A tyrosine on one of the target's helices met the antibody from both sides, with a loop of the heavy chain and a loop of the light chain touching it. The target was a mycobacterial base excision DNA repair protein of the HhH-GPD family, possibly just one domain of it, and the binder was an antibody Fv. All structures and binding outcomes described here came from computation, and none was measured.

Target sequence: MWPAGEPDGNELLRRLKGLPGFGEQKARIFLALLGKQYGVTPKGWQVAAGEFGQPGTYLSVADIVDAGSLGQVRSHKRQRKAAAKAEGKAPT

Starting Fv: VH: QVQLQQPGAELVKPGASVKMSCKASGYTSDKYMMTWVKQRPGQGLEWIGDIIPLIGYINYNEKFKSKATLTVDTSSSTAYMQLRSLTSEDSAVYYCARPEINDGESHPNKDYWGQGTSVTVSS VL: DIVLTQSPVSLAVSLGQRATISCRASESLDDGLIILLYWYQQKPGQAPKLLIYRVSNLQSGIPARFSGSGSRTDFTLTIHPVEADDVATYYCQQYHNSRATFGGGTKLEIK

Here is the predicted structure of the unmutated complex.
């Protein structure tokens, strides 16, 4: 059962994190996708989405709008994976 | 293949309520937004509201907050819209739609529309 | 609510020519994020069909003769070359501030 009233970004993030298979990262990316591409912009949604809520970035599926941005997001993911391997931890 | 199935027609009396369905098939995720749109005969499109069932998110056009109620039965993958206190102004075609969303995991990634339910409010 | 004003209300275009449909928003849709402006085609007796999403992105399965452009308050759908299958009504839609609105529609006919 969900609280009464209009949920803010932190509440939507909390609901997403409660879903099976949704860790912190996946929940923030999905919240960013909802806000950036589907107009779901409750109060504080950008802050709640963390780095993925930032405008003008190429960090996740939330930033993919064409072939160019797809390539930029894939390049970023490869760079993050390579950097994490060099430091001995999984990419975020 | 993804389909949104709506009943073709509903004939109802003024003052009554009607609850219409939108059955989704060809995908099993209810994390996607379902949108409802009204179109009166010979007129344009009007947004009623959106629902994202998994997170309990419902967003109504203010004009329709007292008229429409959006729900989803996730076990049957069926969205519902109930219209209350029907008048002749409610006679229209009502569409359900799943907007395009690309989350890297979705299949398929295009918009899908039901064929619409024609509601006729007869006195 | 953001009002979308389409012009013209209707137009007739010869086969092979260019059709241009305008959508003007009552306030800027550019808030530093992705501009959520969409174009739909609707034929009589059918549901709307998405043509263009987020100003200028062609939806899968839509012919390349459809294109979208614009910024801030002024947006354009262009059809070139116009074919007989393009006889329909065209709607713009925006979805900013958690509130969707549609333009009034533009009817395209072949002359």
């Amino acid at each position: 059962m969900w609280p009464a009233g209009e949920p803010d970004g932190n509440e939507l993030l909390r609901r997403l994190k409660g879903l099976p298979g949704f860790g912190e990262q996946k929940a923030r990316i999905f919240l960013a996708l909802l806000g950036k591409q589907y107009g779901v912009t409750p109060k504080g949604w950008q802050v709640a989405a963390g780095e993925f809520g930032q405008p003008g970035t190429y960090l996740s599926v939330a930033d993919i709008v064409d072939a160019g941005s797809l390539g930029q997001v894939r390049s970023h993911k490869r760079q993050r994976k390579a950097a994490a391997k060099a430091e001995g931890k999984a990419p975020t | 293949q993804v389909q949104l199935q709506q009943p073709g027609a509903e004939l109802v009396k003024p003052g009554a309520s009607v609850k219409m369905s939108c059955k989704a098939s060809g995908y099993t995720s209810d994390k996607y937004m379902m949108t409802w749109v009204k179109q009166r005969p010979g007129q344009g499109l009007e947004w009623i509201g959106d629902i994202i069932p998994l997170i309990g998110y419902i967003n109504y056009n203010e004009k329709f907050k007292s008229k429409a109620t959006l729900t989803v039965d996730t076990s049957s993958s069926t969205a519902y819209m109930q219209l209350r206190s029907l008048t002749s102004e409610d006679s229209a075609v009502y569409y359900c739609a799943r907007p395009e969303i690309n989350d890297g995991e979705s299949h398929p990634n295009k918009d899908y529309w039901g064929q619409g339910t024609s509601v006729t409010v007869s006195s | 609510d953001i009002v979308l004003t389409q012009s013209p209300v209707s137009l007739a275009v010869s086969l092979g020519q260019r059709a241009t449909i305008s959508c003007r928003a009552s306030e800027s849709l550019d808030d530093g994020l992705i501009i959520l402006l969409y174009w739909y085609q609707q034929k009589p007796g059918q549901a709307p069909k998405l043509l263009i999403y987020r100003v200028s992105n062609l939806q899968s399965g839509i012919p390349a003769r459809f294109s979208g452009s614009g910024s801030r308050t002024d947006f354009t759908l262009t059809i070139h070359p116009v074919e007989a299958d393009d006889v329909a009504t065209y709607y713009c839609q925006q979805y900013h501030n958690s509130r969707a609105t549609f333009g009034g529609g533009t009817k395209l006919e072949i002359k």

Numbering runs sequentially along each chain, without an antibody numbering scheme. Binder residues are marked heavy or light, and all others belong to the target, including that tyrosine, Tyr38. Each trial was built on and compared with the working design, the best one up to that point.

The first trial put alanine in place of heavy Ile52, and predicted affinity fell sharply. The isoleucine, in CDR-H2, had rested against the target's Leu34. With only a methyl group there, the complex could not be modelled reliably, which suggested that this hydrophobic contact helped seat the antibody.

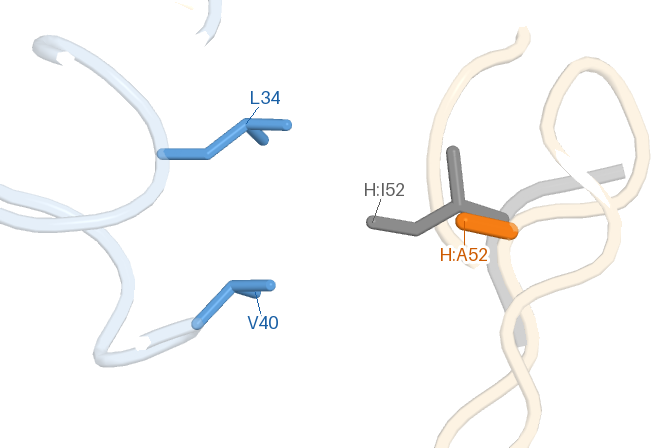
Alanine in place of heavy Ile52 near target Leu34 and Val40, with the old side chain gray, the new one orange and target residues blue. Each close-up shows one of several predicted models, with close polar atoms joined by dashes; only those that persist from model to model count as bonds in the text.

Isoleucine in place of light Leu36 left predicted binding about level. This CDR-L1 isomer kept the contact with Gln37 and also reached the target's Tyr38. Elsewhere, light Tyr38 and light Ser98 lost hydrogen bonds to the backbone of Gln37 and Gly39, respectively. Gains and losses may have cancelled, and the leucine stayed.

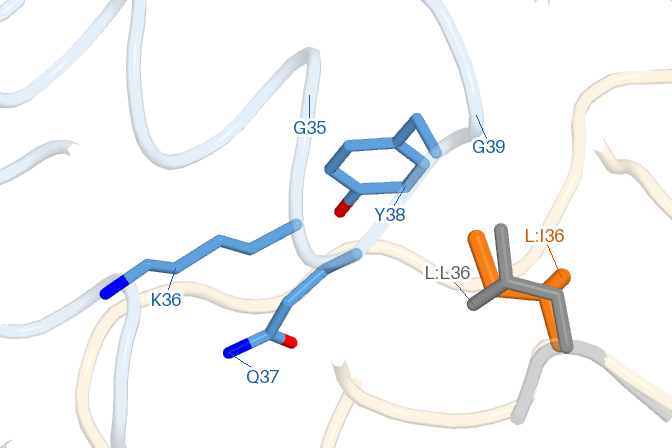
Isoleucine in place of light Leu36, beside the target stretch from Gly35 to Gly39.

Tyrosine in place of heavy His107, together with leucine in place of heavy Asn109, came out ahead in the prediction. Neither original CDR-H3 residue had touched the target consistently. The new tyrosine lay against Ile64, Asp66 and Ala67, while the leucine met Tyr38. Heavy Leu54 and heavy Asp103 also reached Phe30, and heavy Glu105 formed a salt bridge with Arg74, although light Tyr38 lost its bond to Gln37. Burying more nonpolar surface probably helped, but the trial could not divide the credit. Both swaps entered the working design.

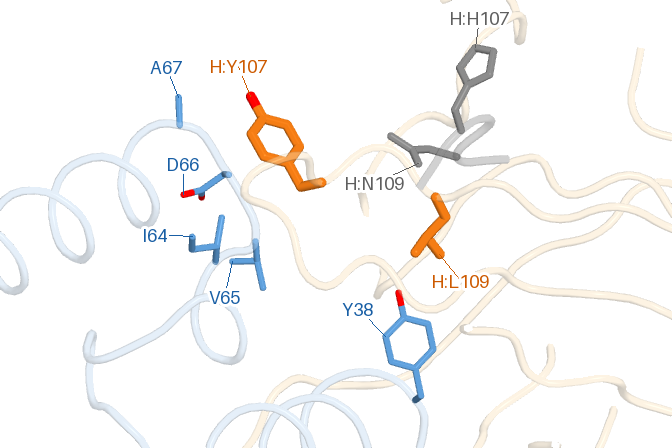
Tyrosine in place of heavy His107 and leucine in place of heavy Asn109, with target Tyr38 and Ile64 to Ala67, and the old binder laid onto the new pose.

With tryptophan in place of heavy Met33, the design came out far behind in the prediction. The CDR-H1 methionine had only grazed Tyr38 and Val40, whereas the indole pressed against both and against Leu34. Meanwhile heavy Lys31, Leu54 and Asp103 all came away from Phe30. The rigid ring may have wedged the surfaces apart, gaining local contact at the expense of the wider fit.

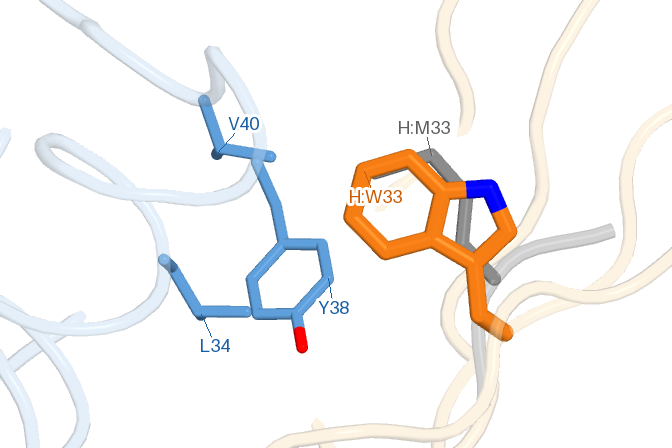
Tryptophan in place of heavy Met33, with target Leu34, Tyr38 and Val40.

Arginine in place of heavy Ile101 was predicted to impair binding. From CDR-H3, the isoleucine had nestled among Phe30, Leu33, Leu34 and Tyr38. Arginine held only a hydrogen bond from its backbone to Tyr38, while heavy Asn102 lost its own, and heavy Lys31 and Leu54 left Phe30. A charged group was probably a poor occupant for so greasy a patch.

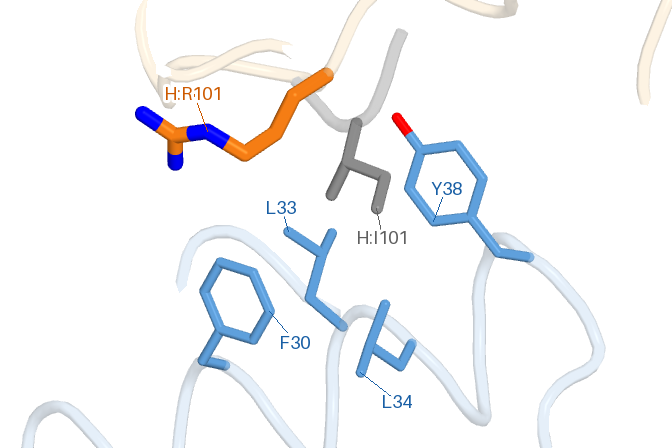
Arginine in place of heavy Ile101, with target Phe30, Leu33, Leu34 and Tyr38.

Aspartate in place of heavy Ile52 was expected to reduce affinity greatly. As with alanine, no dependable model of the complex emerged. A small nonpolar residue and a short acidic one had now fared alike, so the simplest inference was that the contact with Leu34 needed hydrophobic bulk.

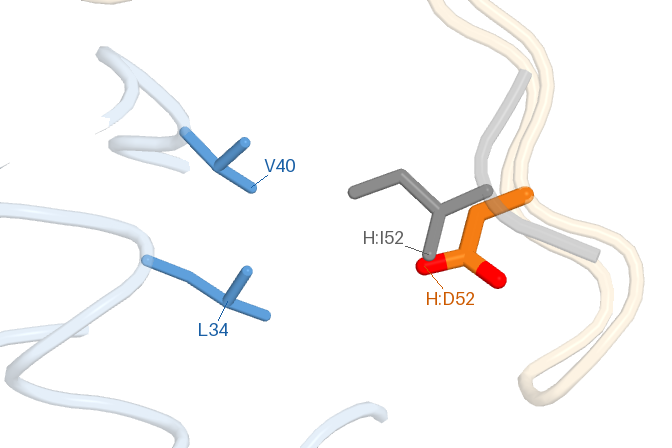
Aspartate in place of heavy Ile52, laid onto the earlier design's pose, with target Leu34 and Val40.

Predicted affinity hardly moved with arginine in place of heavy Asp103. The aspartate had touched Phe30, and the longer arginine touched Phe22 as well, while heavy Leu54 slipped off Phe30. Tolerance of a charge reversal suggested that charge mattered little at this CDR-H3 position. The aspartate was retained.

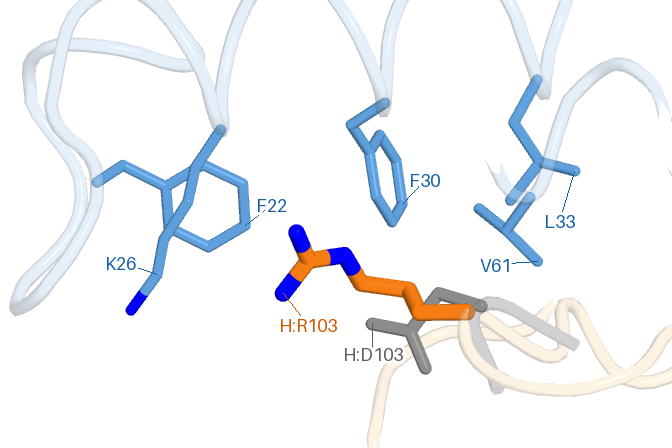
Arginine in place of heavy Asp103, with target Phe22, Lys26, Phe30, Leu33 and Val61.

The next trial paired glycine in place of heavy Glu100 with leucine in place of heavy Tyr107, a combination expected to hurt binding. Glycine preserved the backbone hydrogen bond to Tyr38, which needs no side chain. Leucine kept Ile64 but gave up Asp66 and Ala67, and heavy Lys31, Leu54 and Asp103 lost Phe30. Either a floppier CDR-H3 or the smaller side chain at heavy position 107 could have been responsible.

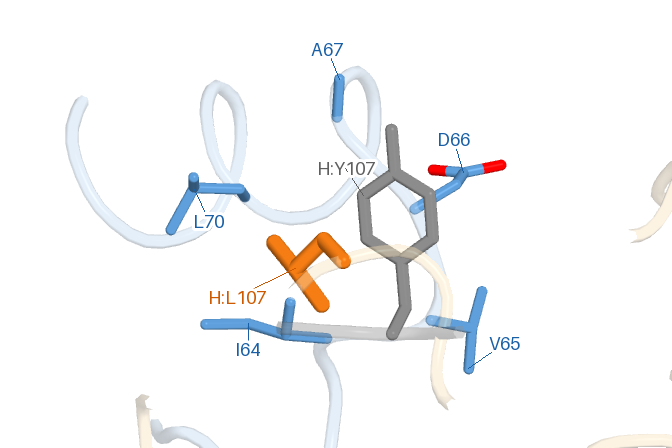
Leucine in place of heavy Tyr107, with target Ile64 to Ala67 and Leu70.

Alanine in place of heavy Tyr57 made little difference to predicted binding. The CDR-H2 ring had spanned Pro7, Leu12 and Val40, and alanine reached only Leu12. Heavy Tyr107 also lost Ala67, and light Ser98 lost hydrogen bonds to Gly39 and Thr41. However, heavy Met33 and Ile52 closed in on Val40, and light Leu36 on Tyr38, perhaps compensating. The tyrosine remained, though it appeared dispensable.

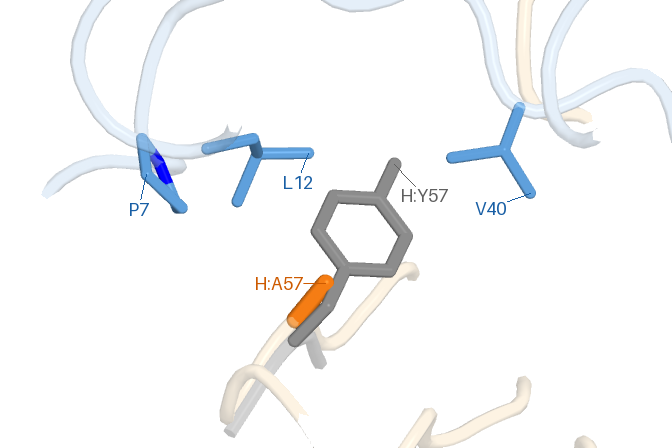
Alanine in place of heavy Tyr57, with target Pro7, Leu12 and Val40.

Predicted affinity fell with aspartate in place of heavy Glu105 and tyrosine in place of light Leu36. The glutamate had lain against Ile64 and Arg74 and formed salt bridges with Arg74 and Lys77. Aspartate, a methylene shorter, kept only the bridge to Lys77. The new tyrosine traded Gln37 for Gly35, Lys36, Gly39 and Thr41, and its neighbours light Leu33 and Ile34 lost Trp45 and Val65, respectively. Shorter reach and a crowded CDR-L1 were both plausible causes, and neither was tested alone.

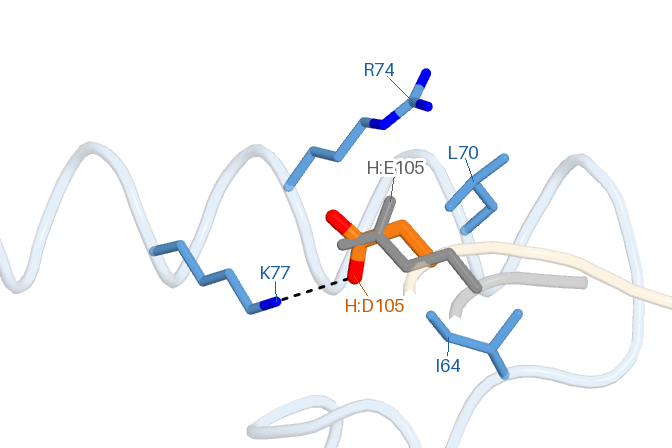
Aspartate in place of heavy Glu105, with target Ile64, Leu70, Arg74 and Lys77.

Arginine in place of light Tyr95 was predicted to improve binding. The CDR-L3 tyrosine had rested on Gly39, while the arginine merely brushed Gly39 and Tyr38. The contacts did not explain the gain. The arginine was carried forward.

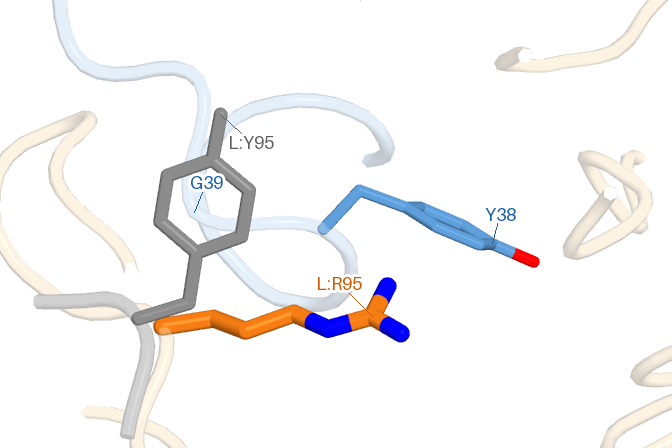
Arginine in place of light Tyr95, with target Tyr38 and Gly39.

Aspartate in place of heavy Tyr107 came out behind in the prediction. The ring had covered the target loop from Ile64 through Asp66, along with Ala67, but aspartate found no lasting partner. Heavy Tyr57 lost Pro7 and Leu12, and heavy Leu54 lost Phe30, despite new contacts around Gln37 and Tyr38. A carboxylate probably suited this largely nonpolar surface badly, especially with Asp66 nearby.

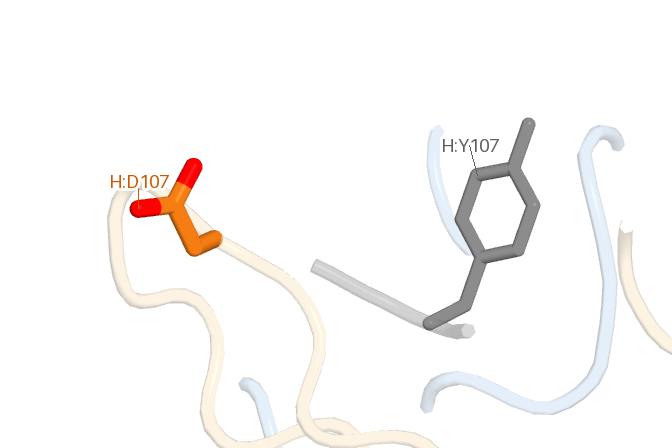
Aspartate in place of heavy Tyr107, with the old binder laid onto the new pose and no target residue close enough to be drawn.

Arginine in place of heavy Tyr107 was expected to reduce affinity. It too failed to settle on the surface the ring had covered, although Asp66 offered an opposite charge. Heavy Lys31 and Leu54 left Phe30, and heavy Ile55 left Leu12. Since both signs of charge fared poorly, the likelier problem was that charged groups prefer water to this patch.

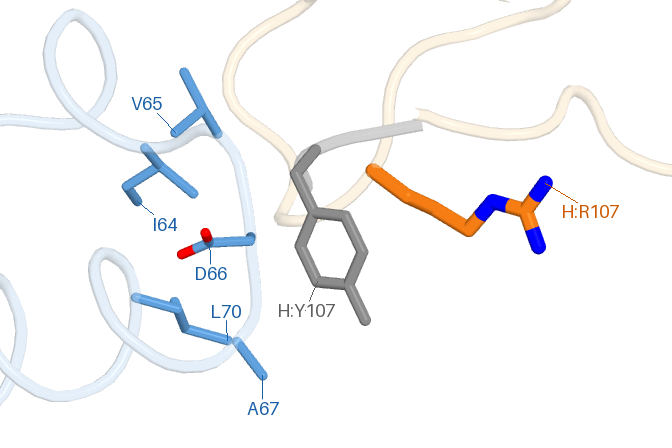
Arginine in place of heavy Tyr107, with target Ile64 to Ala67 and Leu70.

With leucine in place of heavy Pro99, predicted affinity rose. The proline, at the base of CDR-H3, had made no persistent contact, whereas leucine reached the target's Tyr38. Light Leu36 joined it there, while light Ser98 lost a hydrogen bond to Thr41. Fuller enclosure of the aromatic ring was a likely reason, though removing proline may also have relaxed the backbone. The leucine became part of the working design.

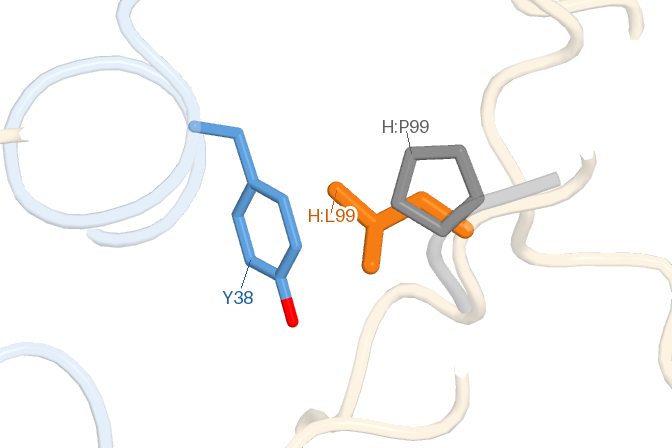
Leucine in place of heavy Pro99, with target Tyr38.

Histidine in place of heavy Tyr107 came out roughly even in the prediction. The tyrosine by then extended from Ile64 through Ala67 to Leu70. Histidine touched only Ile64 but hydrogen-bonded to its backbone, and light Arg54 gained a bond to the backbone of Gln37. This return to the starting residue hinted that heavy Leu109 had mattered in the earlier paired gain, although the design had changed since. Tyrosine stayed.

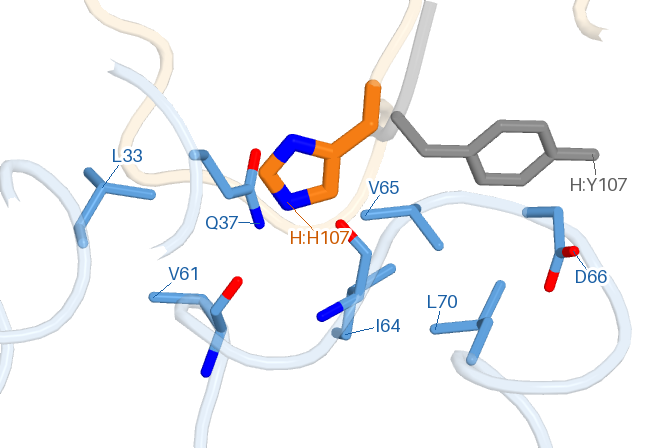
Histidine in place of heavy Tyr107, with target Leu33, Gln37, Val61, Ile64 to Asp66 and Leu70.

Tryptophan in place of heavy Tyr107, combined with isoleucine in place of light Gly32, was expected neither to help nor to hurt appreciably. The indole covered the same residues as tyrosine. In CDR-L1, isoleucine settled on Pro55, which glycine had only skimmed. The added bulk brought no evident net benefit, and neither swap was kept.

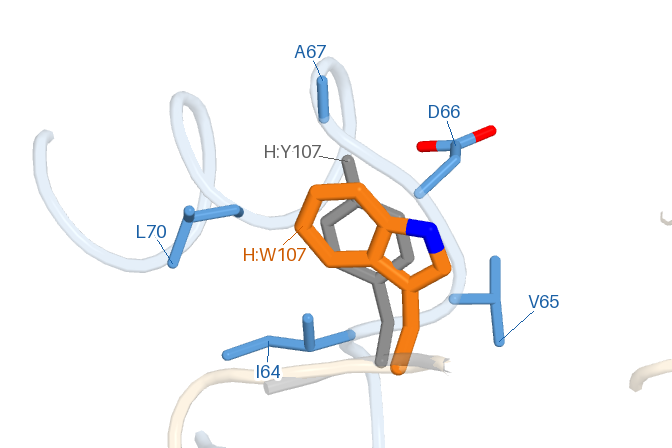
Tryptophan in place of heavy Tyr107, with target Ile64 to Ala67 and Leu70.

Leucine in place of heavy Tyr107, this time alone, left predicted affinity essentially unchanged. Of the tyrosine's partners it kept Asp66 and Leu70, and light Arg54 again bonded to the backbone of Gln37. An aromatic ring therefore seemed optional. This cast suspicion on heavy Gly100 in the earlier pairing with leucine, though that trial had used a different working design. Tyrosine was retained.

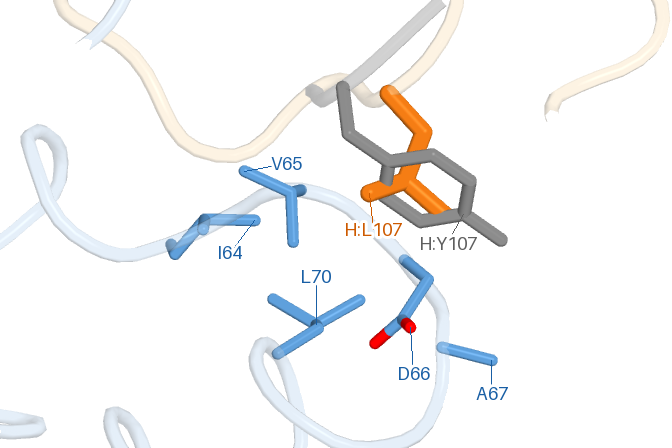
Leucine in place of heavy Tyr107, with target Ile64 to Ala67 and Leu70.

The best design overall carried heavy Leu99, Tyr107 and Leu109 and light Arg95. It came out far ahead of the start in the prediction, with a confidently modelled interface.

Final Fv: VH: QVQLQQPGAELVKPGASVKMSCKASGYTSDKYMMTWVKQRPGQGLEWIGDIIPLIGYINYNEKFKSKATLTVDTSSSTAYMQLRSLTSEDSAVYYCARLEINDGESYPLKDYWGQGTSVTVSS VL: DIVLTQSPVSLAVSLGQRATISCRASESLDDGLIILLYWYQQKPGQAPKLLIYRVSNLQSGIPARFSGSGSRTDFTLTIHPVEADDVATYYCQQRHNSRATFGGGTKLEIK

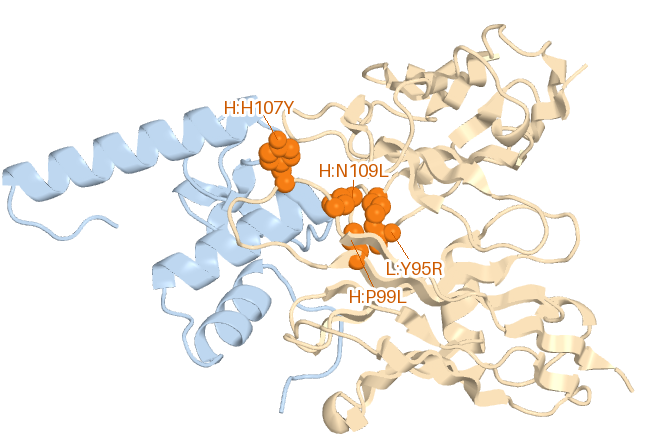
The whole final complex, with the target pale blue, the binder pale orange and the side chains that differ from the start as orange spheres.

The predictions favored a close hydrophobic fit around the target's Phe30, Leu33, Leu34 and Tyr38. Heavy positions 52 and 101 did best with isoleucine, even though Ile52 was not among the final model's steady contacts. Leucine at heavy position 99 added cover for Tyr38, which also formed hydrogen bonds with the backbone of heavy Glu100 and Asn102. Heavy position 107 accepted varied uncharged side chains against the surface around Ile64 and Leu70. Heavy Leu109 and light Arg95 were worth keeping, although the first was never tested alone and the second remained unexplained.

Around this core, the favored design set the long acidic heavy Glu105 against Arg74 and Lys77, light Arg54 against Gln37, and light Ser98 against Gly39 and Thr41. Heavy positions 57 and 103 looked forgiving. The predictions argued against alanine or aspartate at heavy position 52, tryptophan at heavy position 33, arginine at heavy position 101 and either charge at heavy position 107. Above all, they favored preserving the overall fit, since new local contacts often failed to pay when the heavy chain lost its hold on Phe30.